# Reading a nanobody interface on a DUF2007 protein

The target was a DUF2007 domain-containing protein from Verrucomicrobiota: MQEVYRHHDSSSIGLIDGILRESGIPTLVKNWTGGNITEIPIPSLYPSIHVLEDAQADEAKRIIEEYLHQDTKELPEWTCPNCHNTVDGYLSECWSCQTER

The starting binder was a nanobody: QVQLVESGGGSAQPGGSLRLSCAVSGSSIFPLSLGWFRQAPGKQRELVARIKFYDDEINYADSVKGRFTISRDNGWNTVYLQSNSLKPEDSAVYYCNVVAIDLDTHHIGIYWGQGTQVTVSS

Here is the predicted structure of the unmutated complex.
């Protein structure tokens, strides 16, 4: 069993859980009521989605990332014009020198 | 708020080992990659190792392949760097790095720890 998603908003948990189950991935949700931490975040008390089969965890994460990102997952890498480092396509600024694309 | 706290740095002799740890705590993020970068005096910060959250794809800098191993716990709360066969060239400040989606704003953020010094005697 492996955690694949955690958020304080139970509505997002229910939606993501539904998407995973519709894709044939069995899940367990923990801490359904733990999303009301207001002063100091305590992520271990947040609602969380766990896939029952570890072998399906990568597929579940891919589905979640695609839902959250829509189309940015496969963006081509780019070269920073300032420091010439290769930067992941989903970043709008260089991780090394913070130059914008 | 994402917090990254490195530990396990220090001094080593050539051929020695250190295990770096990075505790990741944060509210409302979905990770994309977790990793380690390093910066020696007068040099640019360079990737040492990273692991993709989605498929556990690992990338190492050529200078550390076969000597360093990145790993994580199952809950994504801790990222490790097992640094074996240390050389004087490995002396640097090592930074934990997380790239993640902020689930409240839906922006992608790049988060850094404060760094931990690794010193390998010459």
């Amino acid at each position: 069993m492996q955690e694949v998603y955690r958020h304080h908003d139970s509505s997002s948990i229910g939606l993501i859980d539904g998407i995973l189950r519709e894709s044939g991935i069995p899940t367990l949700v923990k801490n359904w009521t733990g999303g009301n931490i207001t002063e100091i975040p305590i992520p271990s008390l947040y609602p969380s989605i766990h896939v029952l089969e570890d072998a399906q965890a990568d597929e579940a994460k891919r589905i979640i990332e695609e839902y959250l990102h829509q189309d940015t997952k496969e963006l081509p890498e780019w070269t920073c014009p300032n420091c010439h480092n290769t930067v992941d396509g989903y970043l709008s600024e260089c991780w090394s020198c913070q130059t914008e694309r | 708020q994402v917090q990254l706290v490195e530990s396990g740095g220090g001094s080593a002799q050539p051929g020695g080992s250190l295990r770096l740890s990075c505790a990741v705590s944060g509210s409302s993020i979905f990770p994309l990659s977790l990793g380690w970068f390093r910066q020696a005096p007068g040099k640019q910060r360079e990737l040492v190792a990273r692991i993709k959250f989605y498929d556990d794809e690992i990338n190492y800098a050529d200078s550390v392949k076969g000597r360093f191993t990145i790993s994580r716990d199952n809950g994504w709360n801790t990222v490790y760097l097992q640094s074996n066969s240390l050389k004087p060239e490995d002396s640097a400040v090592y930074y934990c790095n997380v790239v993640a989606i902020d689930l409240d704003t839906h922006h992608i953020g790049i988060y850094w720890g404060q760094g931990t010094q690794v010193t390998v005697s010459s």

The site combined a target helix bearing K61, E65 and L68, an N-terminal patch around Y5, H7 and H8, and a loop region bearing D88, Y90 and W95. Numbering is sequential along each chain, with no antibody scheme applied.

Every structure and binding outcome here came from computation, not experiment. Each step made replacements in the parent sequence, meaning the best binder up to that point.

## CDR2 and the target helix

Step 1 made Y54I in CDR2, where the tyrosine had rested against target R62 and K73. With this replacement, the binder was predicted to bind more tightly, and the variant became the parent sequence. I54 lay against target K61, R62 and E65, while binder F30 traded target Y5 for K61. In this pose, a compact hydrophobic group may have suited the carbon stems of those charged side chains.

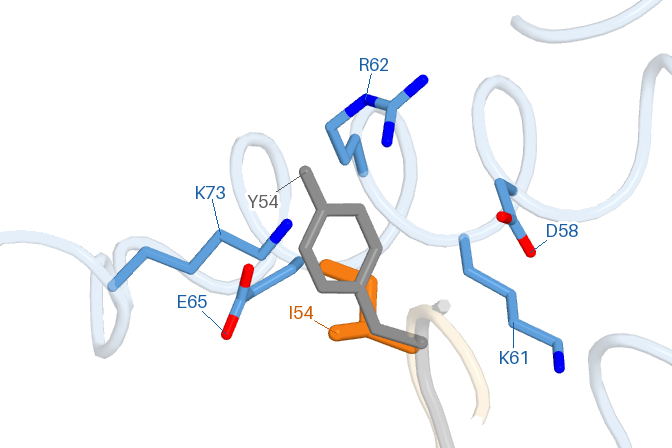
Y54I beside target K61, R62, E65 and K73, with the old side chain gray, the new one orange and target residues blue. Here and below, any dashes link polar atoms that lie close in one sampled model; the text counts only contacts that most of the models share.

## CDR3 and the neighboring loops

Step 2 combined I101Y+L103P in CDR3. Both original residues touched target L68, and L103 also reached target Y5 and H7. Relative to the parent sequence, predicted binding deteriorated sharply. No reliable pose emerged. Proline could have distorted the loop, or tyrosine could have crowded the helix.

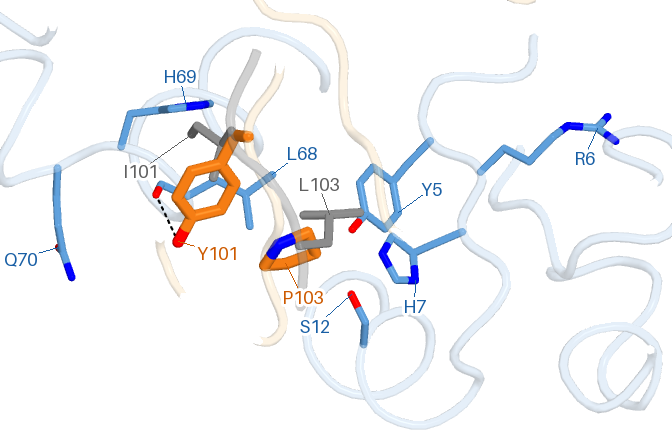
I101Y+L103P near target Y5, H7, L68 and H69.

Step 3 tried G26I+L103V. G26 in CDR1 only grazed target P43, while L103 sat against target Y5, H7 and L68. The pair appeared to impair modelled binding, and the binder could not be placed with confidence. Valine may have been too short for that patch, though losing a flexible glycine could also have mattered.

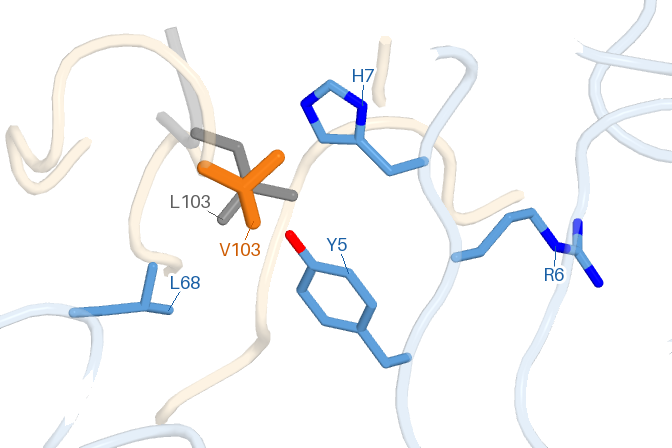
L103V beside target Y5, R6, H7 and L68.

Step 4 made I54T+I108P, replacing isoleucines that touched target K61, R62 and E65 from CDR2 and target Y90 from CDR3. Afterward, the complex showed essentially unchanged predicted binding, so the parent sequence stayed. T54 retained target K61 and E65, P108 still met Y90, and binder R45 gained a backbone hydrogen bond to target S96. The smaller residues apparently preserved enough of the packing.

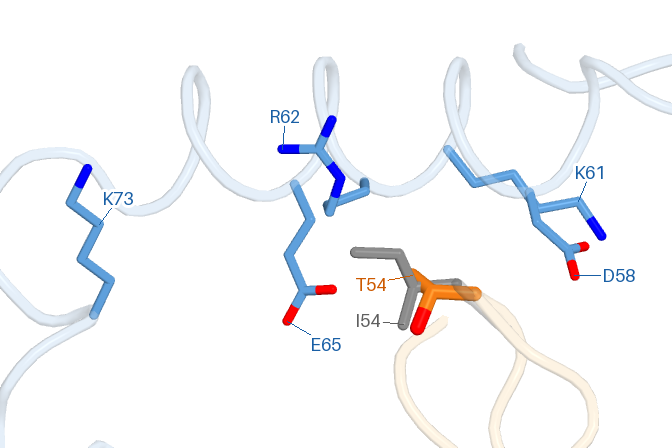
I54T near target K61, R62 and E65.

Step 5 paired I54R+L103F, altering the contact with target K61, R62 and E65 and the one with target Y5, H7 and L68. The binder was then predicted to bind far more loosely, with no dependable pose. Arginine would have brought positive charge toward target K61 and R62, and phenylalanine added a rigid ring, so either could have been responsible.

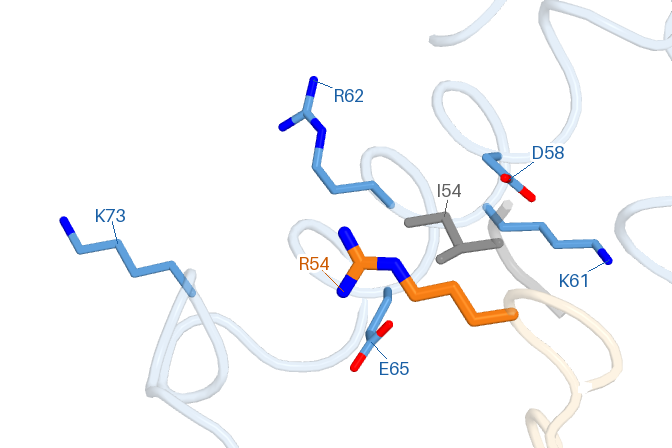
I54R with target D58, K61, R62 and E65.

Step 6 introduced V99P at a CDR3 position that leaned on target Y90. Compared with the parent sequence, computed binding fell steeply. There was no trustworthy pose to inspect, but proline lacks a backbone hydrogen bond donor and may have disrupted the strand leading into CDR3.

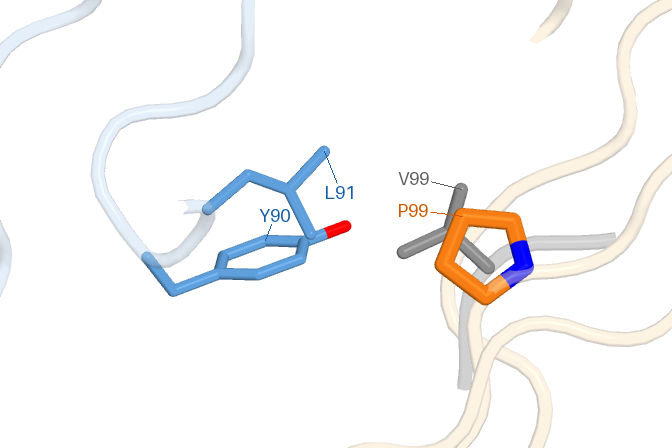
V99P beside target Y90 and L91.

Step 7 made F53Y+L103F. F53 in CDR2 met target K61 through packing and a backbone hydrogen bond, and L103 contacted target Y5, H7 and L68. The combination appeared to impair predicted binding severely, leaving the pose unresolved. Both variants containing L103F had fared badly, which suggested a poor fit for the ring, although neither isolated it.

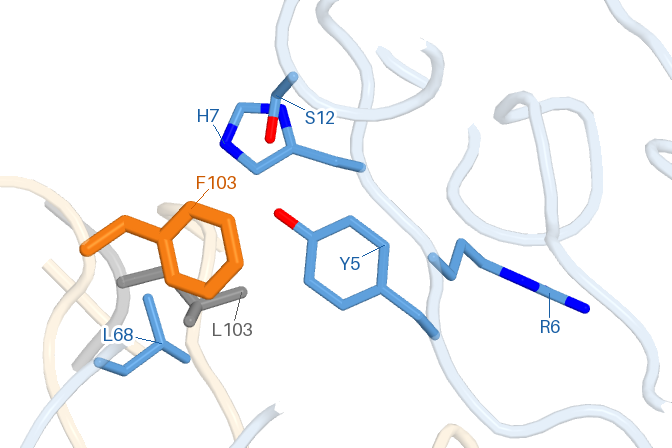
L103F near target Y5, H7 and L68.

## CDR1, the helix and the target's N terminus

Step 8 tested F30L+L32V in CDR1. F30 lay across target K61, I64, E65 and L68, and L32 touched target Y90. Following these replacements, the complex showed much weaker predicted binding and no convincing arrangement. Shrinking both hydrophobic side chains together may have left CDR1 too loosely packed.

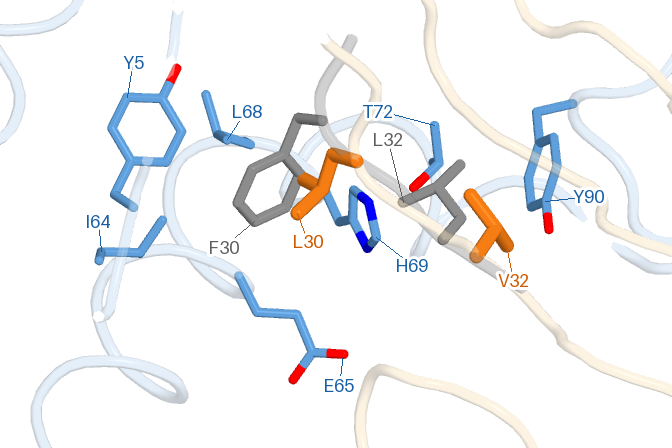
F30L+L32V with target I64, E65, L68 and Y90.

Step 9 made S28T+D104L, at CDR1 and CDR3 positions that lightly brushed target H7 and H8. With both in place, the binder was expected to hold the target far more loosely. Its placement was uncertain. Leucine cannot accept side-chain hydrogen bonds from histidine as aspartate can, but such light contacts did not clearly explain so large a loss.

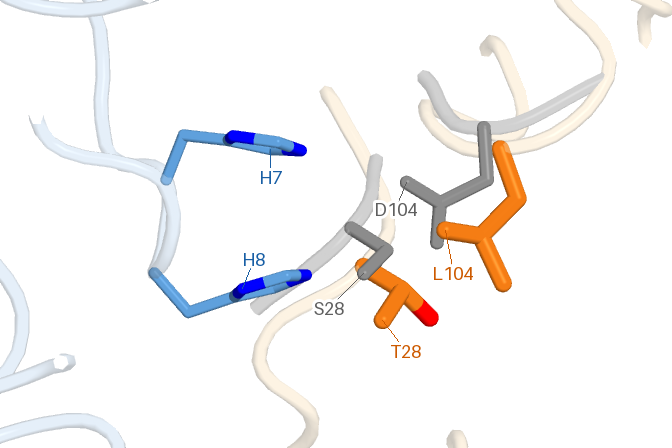
S28T+D104L near target H7 and H8, with the variant overlaid on the earlier design's pose.

Step 10 combined F30I+R50Q. F30 covered target K61, I64, E65 and L68, while R50 in CDR2 formed salt bridges with target E77 and D88. Predicted binding stayed about level, and the parent sequence was kept. In a shifted pose, I30 touched target I64 and E65, and Q50 met target W95. New hydrogen bonds, from binder S28 to target E3 and from binder I29 to target K61 through the backbone, may have offset the lost salt bridges.

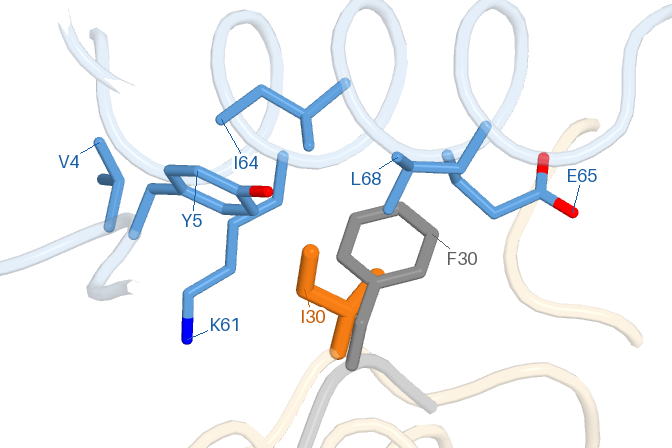
F30I near target K61, I64, E65 and L68, with the old binder overlaid on the new pose.

Step 11 tried G26R+F53G. G26 had skimmed target P43, and F53 had both packed against and hydrogen bonded to target K61. The pair appeared to have little effect on computed binding and was not kept. The pose moved, and G53 had no lasting contact. R26 formed a salt bridge with target E3, though near the like charge of K61, and binder K52 paired with target D88. These charge pairs plausibly made up for the missing ring.

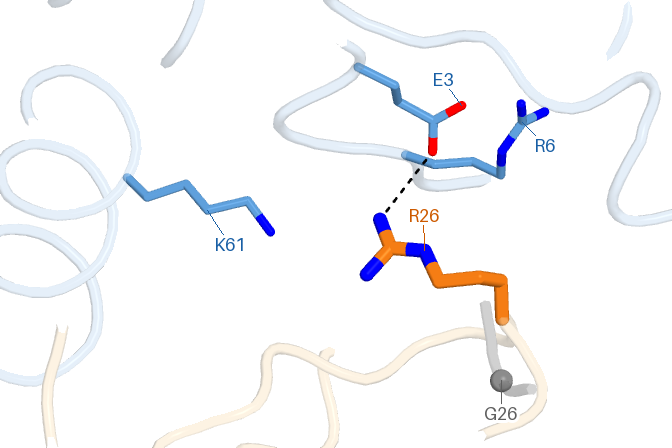
G26R near target E3, R6 and K61, with the old binder overlaid on the new pose.

## Between the helix and target Y90

Step 12 made I101L+I108V in CDR3, where the isoleucines contacted target L68 and Y90, respectively. The resulting complex showed improved predicted binding, and both replacements entered the parent sequence. L101 stayed on target L68, while V108 only grazed Y90. The new contacts were in the framework: binder L47 met target W95, and binder R72 and N74 hydrogen bonded to target Q2 and the E3 backbone. The benefit may therefore have come from how the whole binder settled.

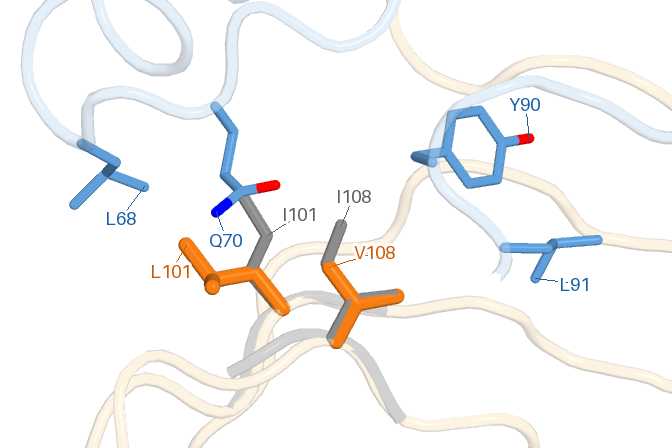
I101L+I108V beside target L68, Y90 and L91.

Step 13 applied I54Y, restoring tyrosine where isoleucine touched target K61, R62 and E65. This binder was predicted to bind much more loosely and had no reliable pose. As in step 1, the larger ring seemed a poorer fit in these surroundings.

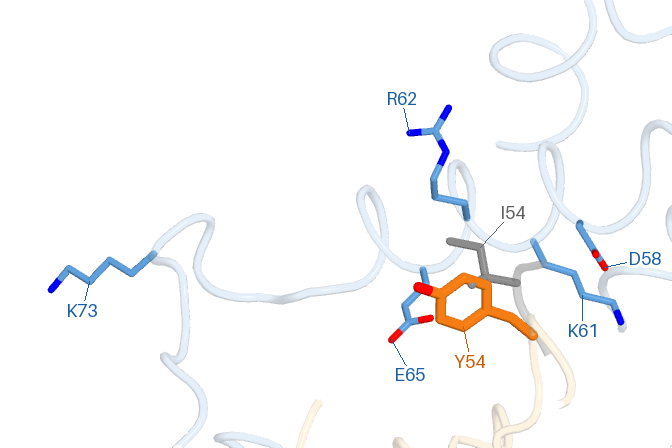
I54Y near target K61, R62, E65 and K73.

Step 14 made L32S at the CDR1 leucine resting on target Y90. Relative to the parent sequence, modelled binding was about unchanged, and leucine was retained. S32 hydrogen bonded to target Y90, so a polar contact apparently stood in for a hydrophobic one.

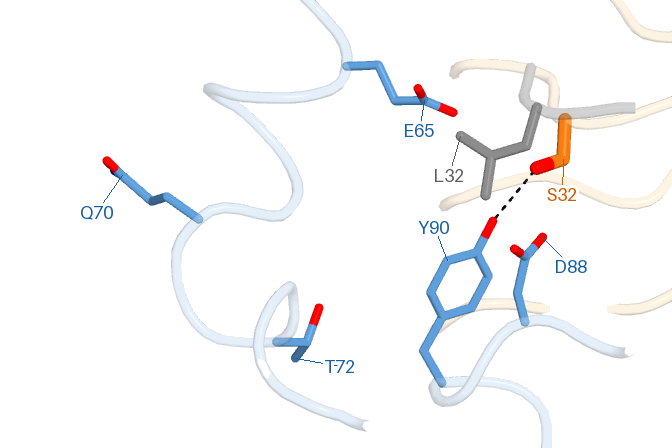
L32S with target E65, D88 and Y90.

Step 15 paired L34M+I54Y. L34 in CDR1 had no consistent target contact, while I54 lay against target K61, R62 and E65. The pair appeared to improve predicted binding greatly, giving a new parent sequence. The pose shifted, and Y54 packed against target R62, E65 and E66, with a hydrogen bond to E66. Binder F30 gained target K61 as binder F53 lost it, and binder L32 reached target E65.

Only L34M separated this variant from step 13, so methionine made the difference when tyrosine was present. It made no steady target contact either, and may have repositioned the loops from within the binder. Its effect alongside I54 was not tested.

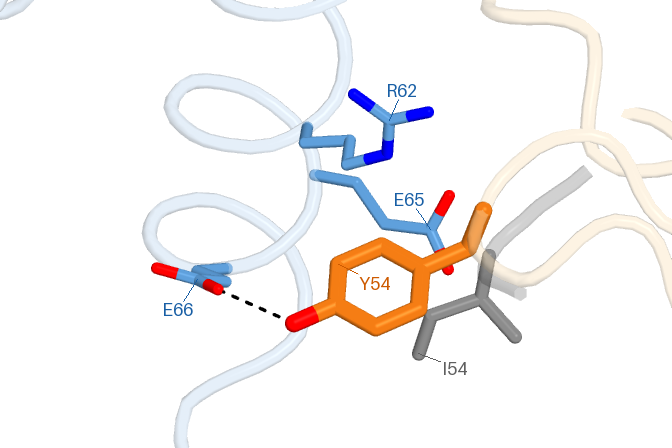
I54Y near target R62, E65 and E66, with the old binder overlaid on the new pose.

## Around target H69, D88 and W95

Step 16 introduced L32F, where leucine now touched target E65, H69 and Y90. Following the replacement, the complex showed greatly impaired predicted binding. F32 kept those neighbors, but the pose moved, separating binder S27, N59 and W76 from target P43, W95 and E65, respectively. The ring probably pushed the binder into a poorer fit, despite new contacts elsewhere.

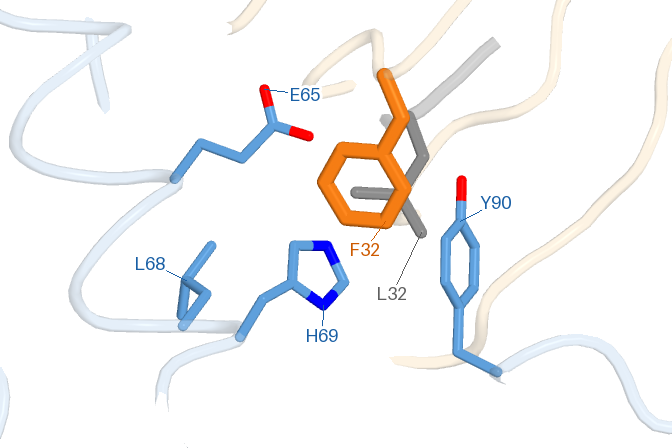
L32F among target E65, L68, H69 and Y90.

Step 17 made L32I+N59K. L32 sat among target E65, H69 and Y90, and N59 in CDR2 rested on target W95. The variant was predicted to bind far more loosely and could not be positioned confidently. Isoleucine's branching near the backbone or lysine's length and charge could have been the cause.

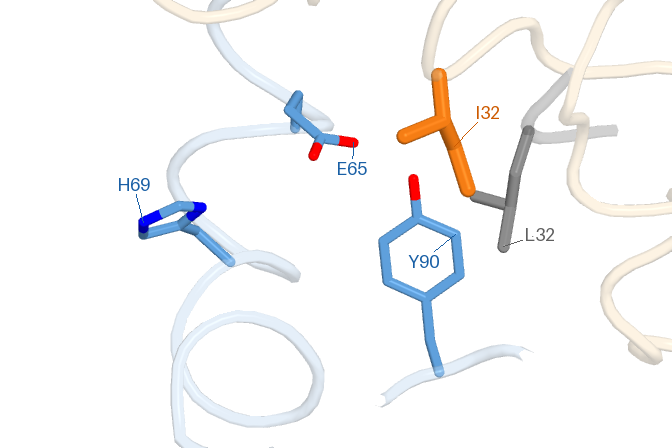
L32I beside target E65, H69 and Y90.

Step 18 tested R50W, replacing an arginine that paired with target D88 and lay against W95. Compared with the parent sequence, computed binding deteriorated. W50 kept the contact with target W95 but lost the salt bridge. That loss was the likely cost, since no new contacts compensated as they seemed to in step 10.

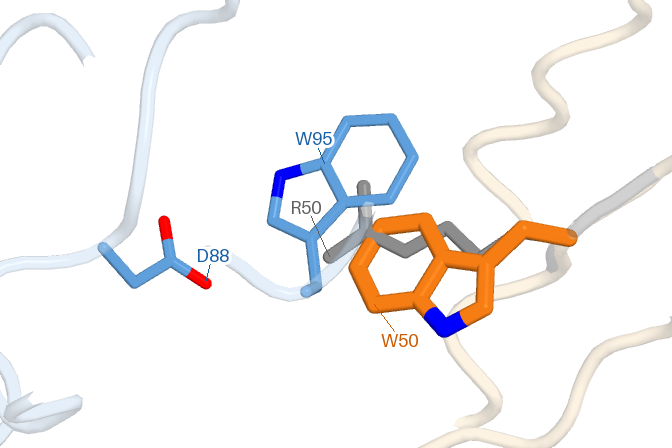
R50W near target D88 and W95.

Step 19 combined L32K+S33A in CDR1. L32 contacted target E65, H69 and Y90, while S33 had no regular target partner. The pair appeared to impair modelled binding severely, and no credible pose emerged. Burying lysine's charge may have been costly even near target E65, though S33A could also have altered the loop.

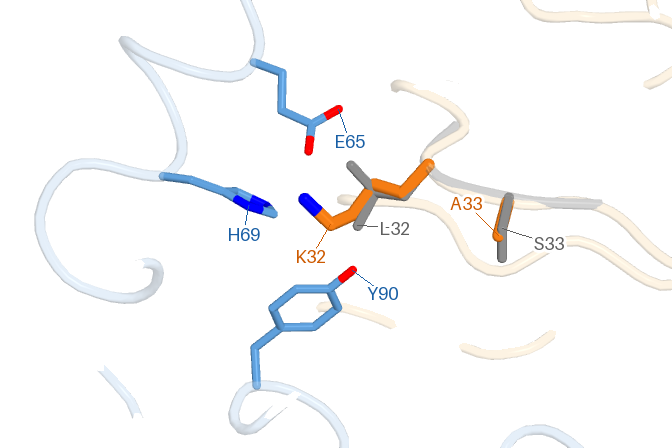
L32K+S33A near target E65, H69 and Y90, with the variant overlaid on the earlier design's pose.

## The whole interface

The best design in the series came from step 15: QVQLVESGGGSAQPGGSLRLSCAVSGSSIFPLSMGWFRQAPGKQRELVARIKFYDDEINYADSVKGRFTISRDNGWNTVYLQSNSLKPEDSAVYYCNVVALDLDTHHVGIYWGQGTQVTVSS

It differed from the start by L34M+I101L+I108V, with position 54 back at tyrosine. Its predicted binding was far better than the start's, and its interface was modelled with moderate confidence.

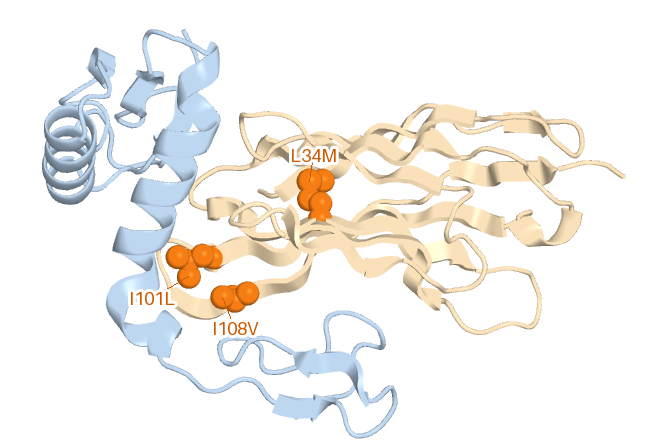
The final complex, with the target pale blue, the binder pale orange and side chains that differ from the start as orange spheres.

Along the target helix, the predictions favored hydrophobic packing from binder F30, L101 and L103, with L103 also covering target Y5 and H7. Binder position 54 depended on context: isoleucine beat tyrosine alongside L34, but the best design used M34 with a tyrosine that reached target E66. Facing target Y90, leucine suited binder position 32, serine was tolerated in an earlier pose, and compact valines served at 99 and 108.

Polar contacts completed the favored interface. Binder R50 and K52 supplied positive charge for target D88, binder D104 hydrogen bonded to target H7 and H8, and framework residues R72, N74 and W76 gathered around target D58.

The predictions argued against phenylalanine at binder position 32, tryptophan at 50 and proline at 99. They also disfavored every variant that replaced L103 or D104 or put isoleucine or lysine at 32, although those replacements were only tested in pairs.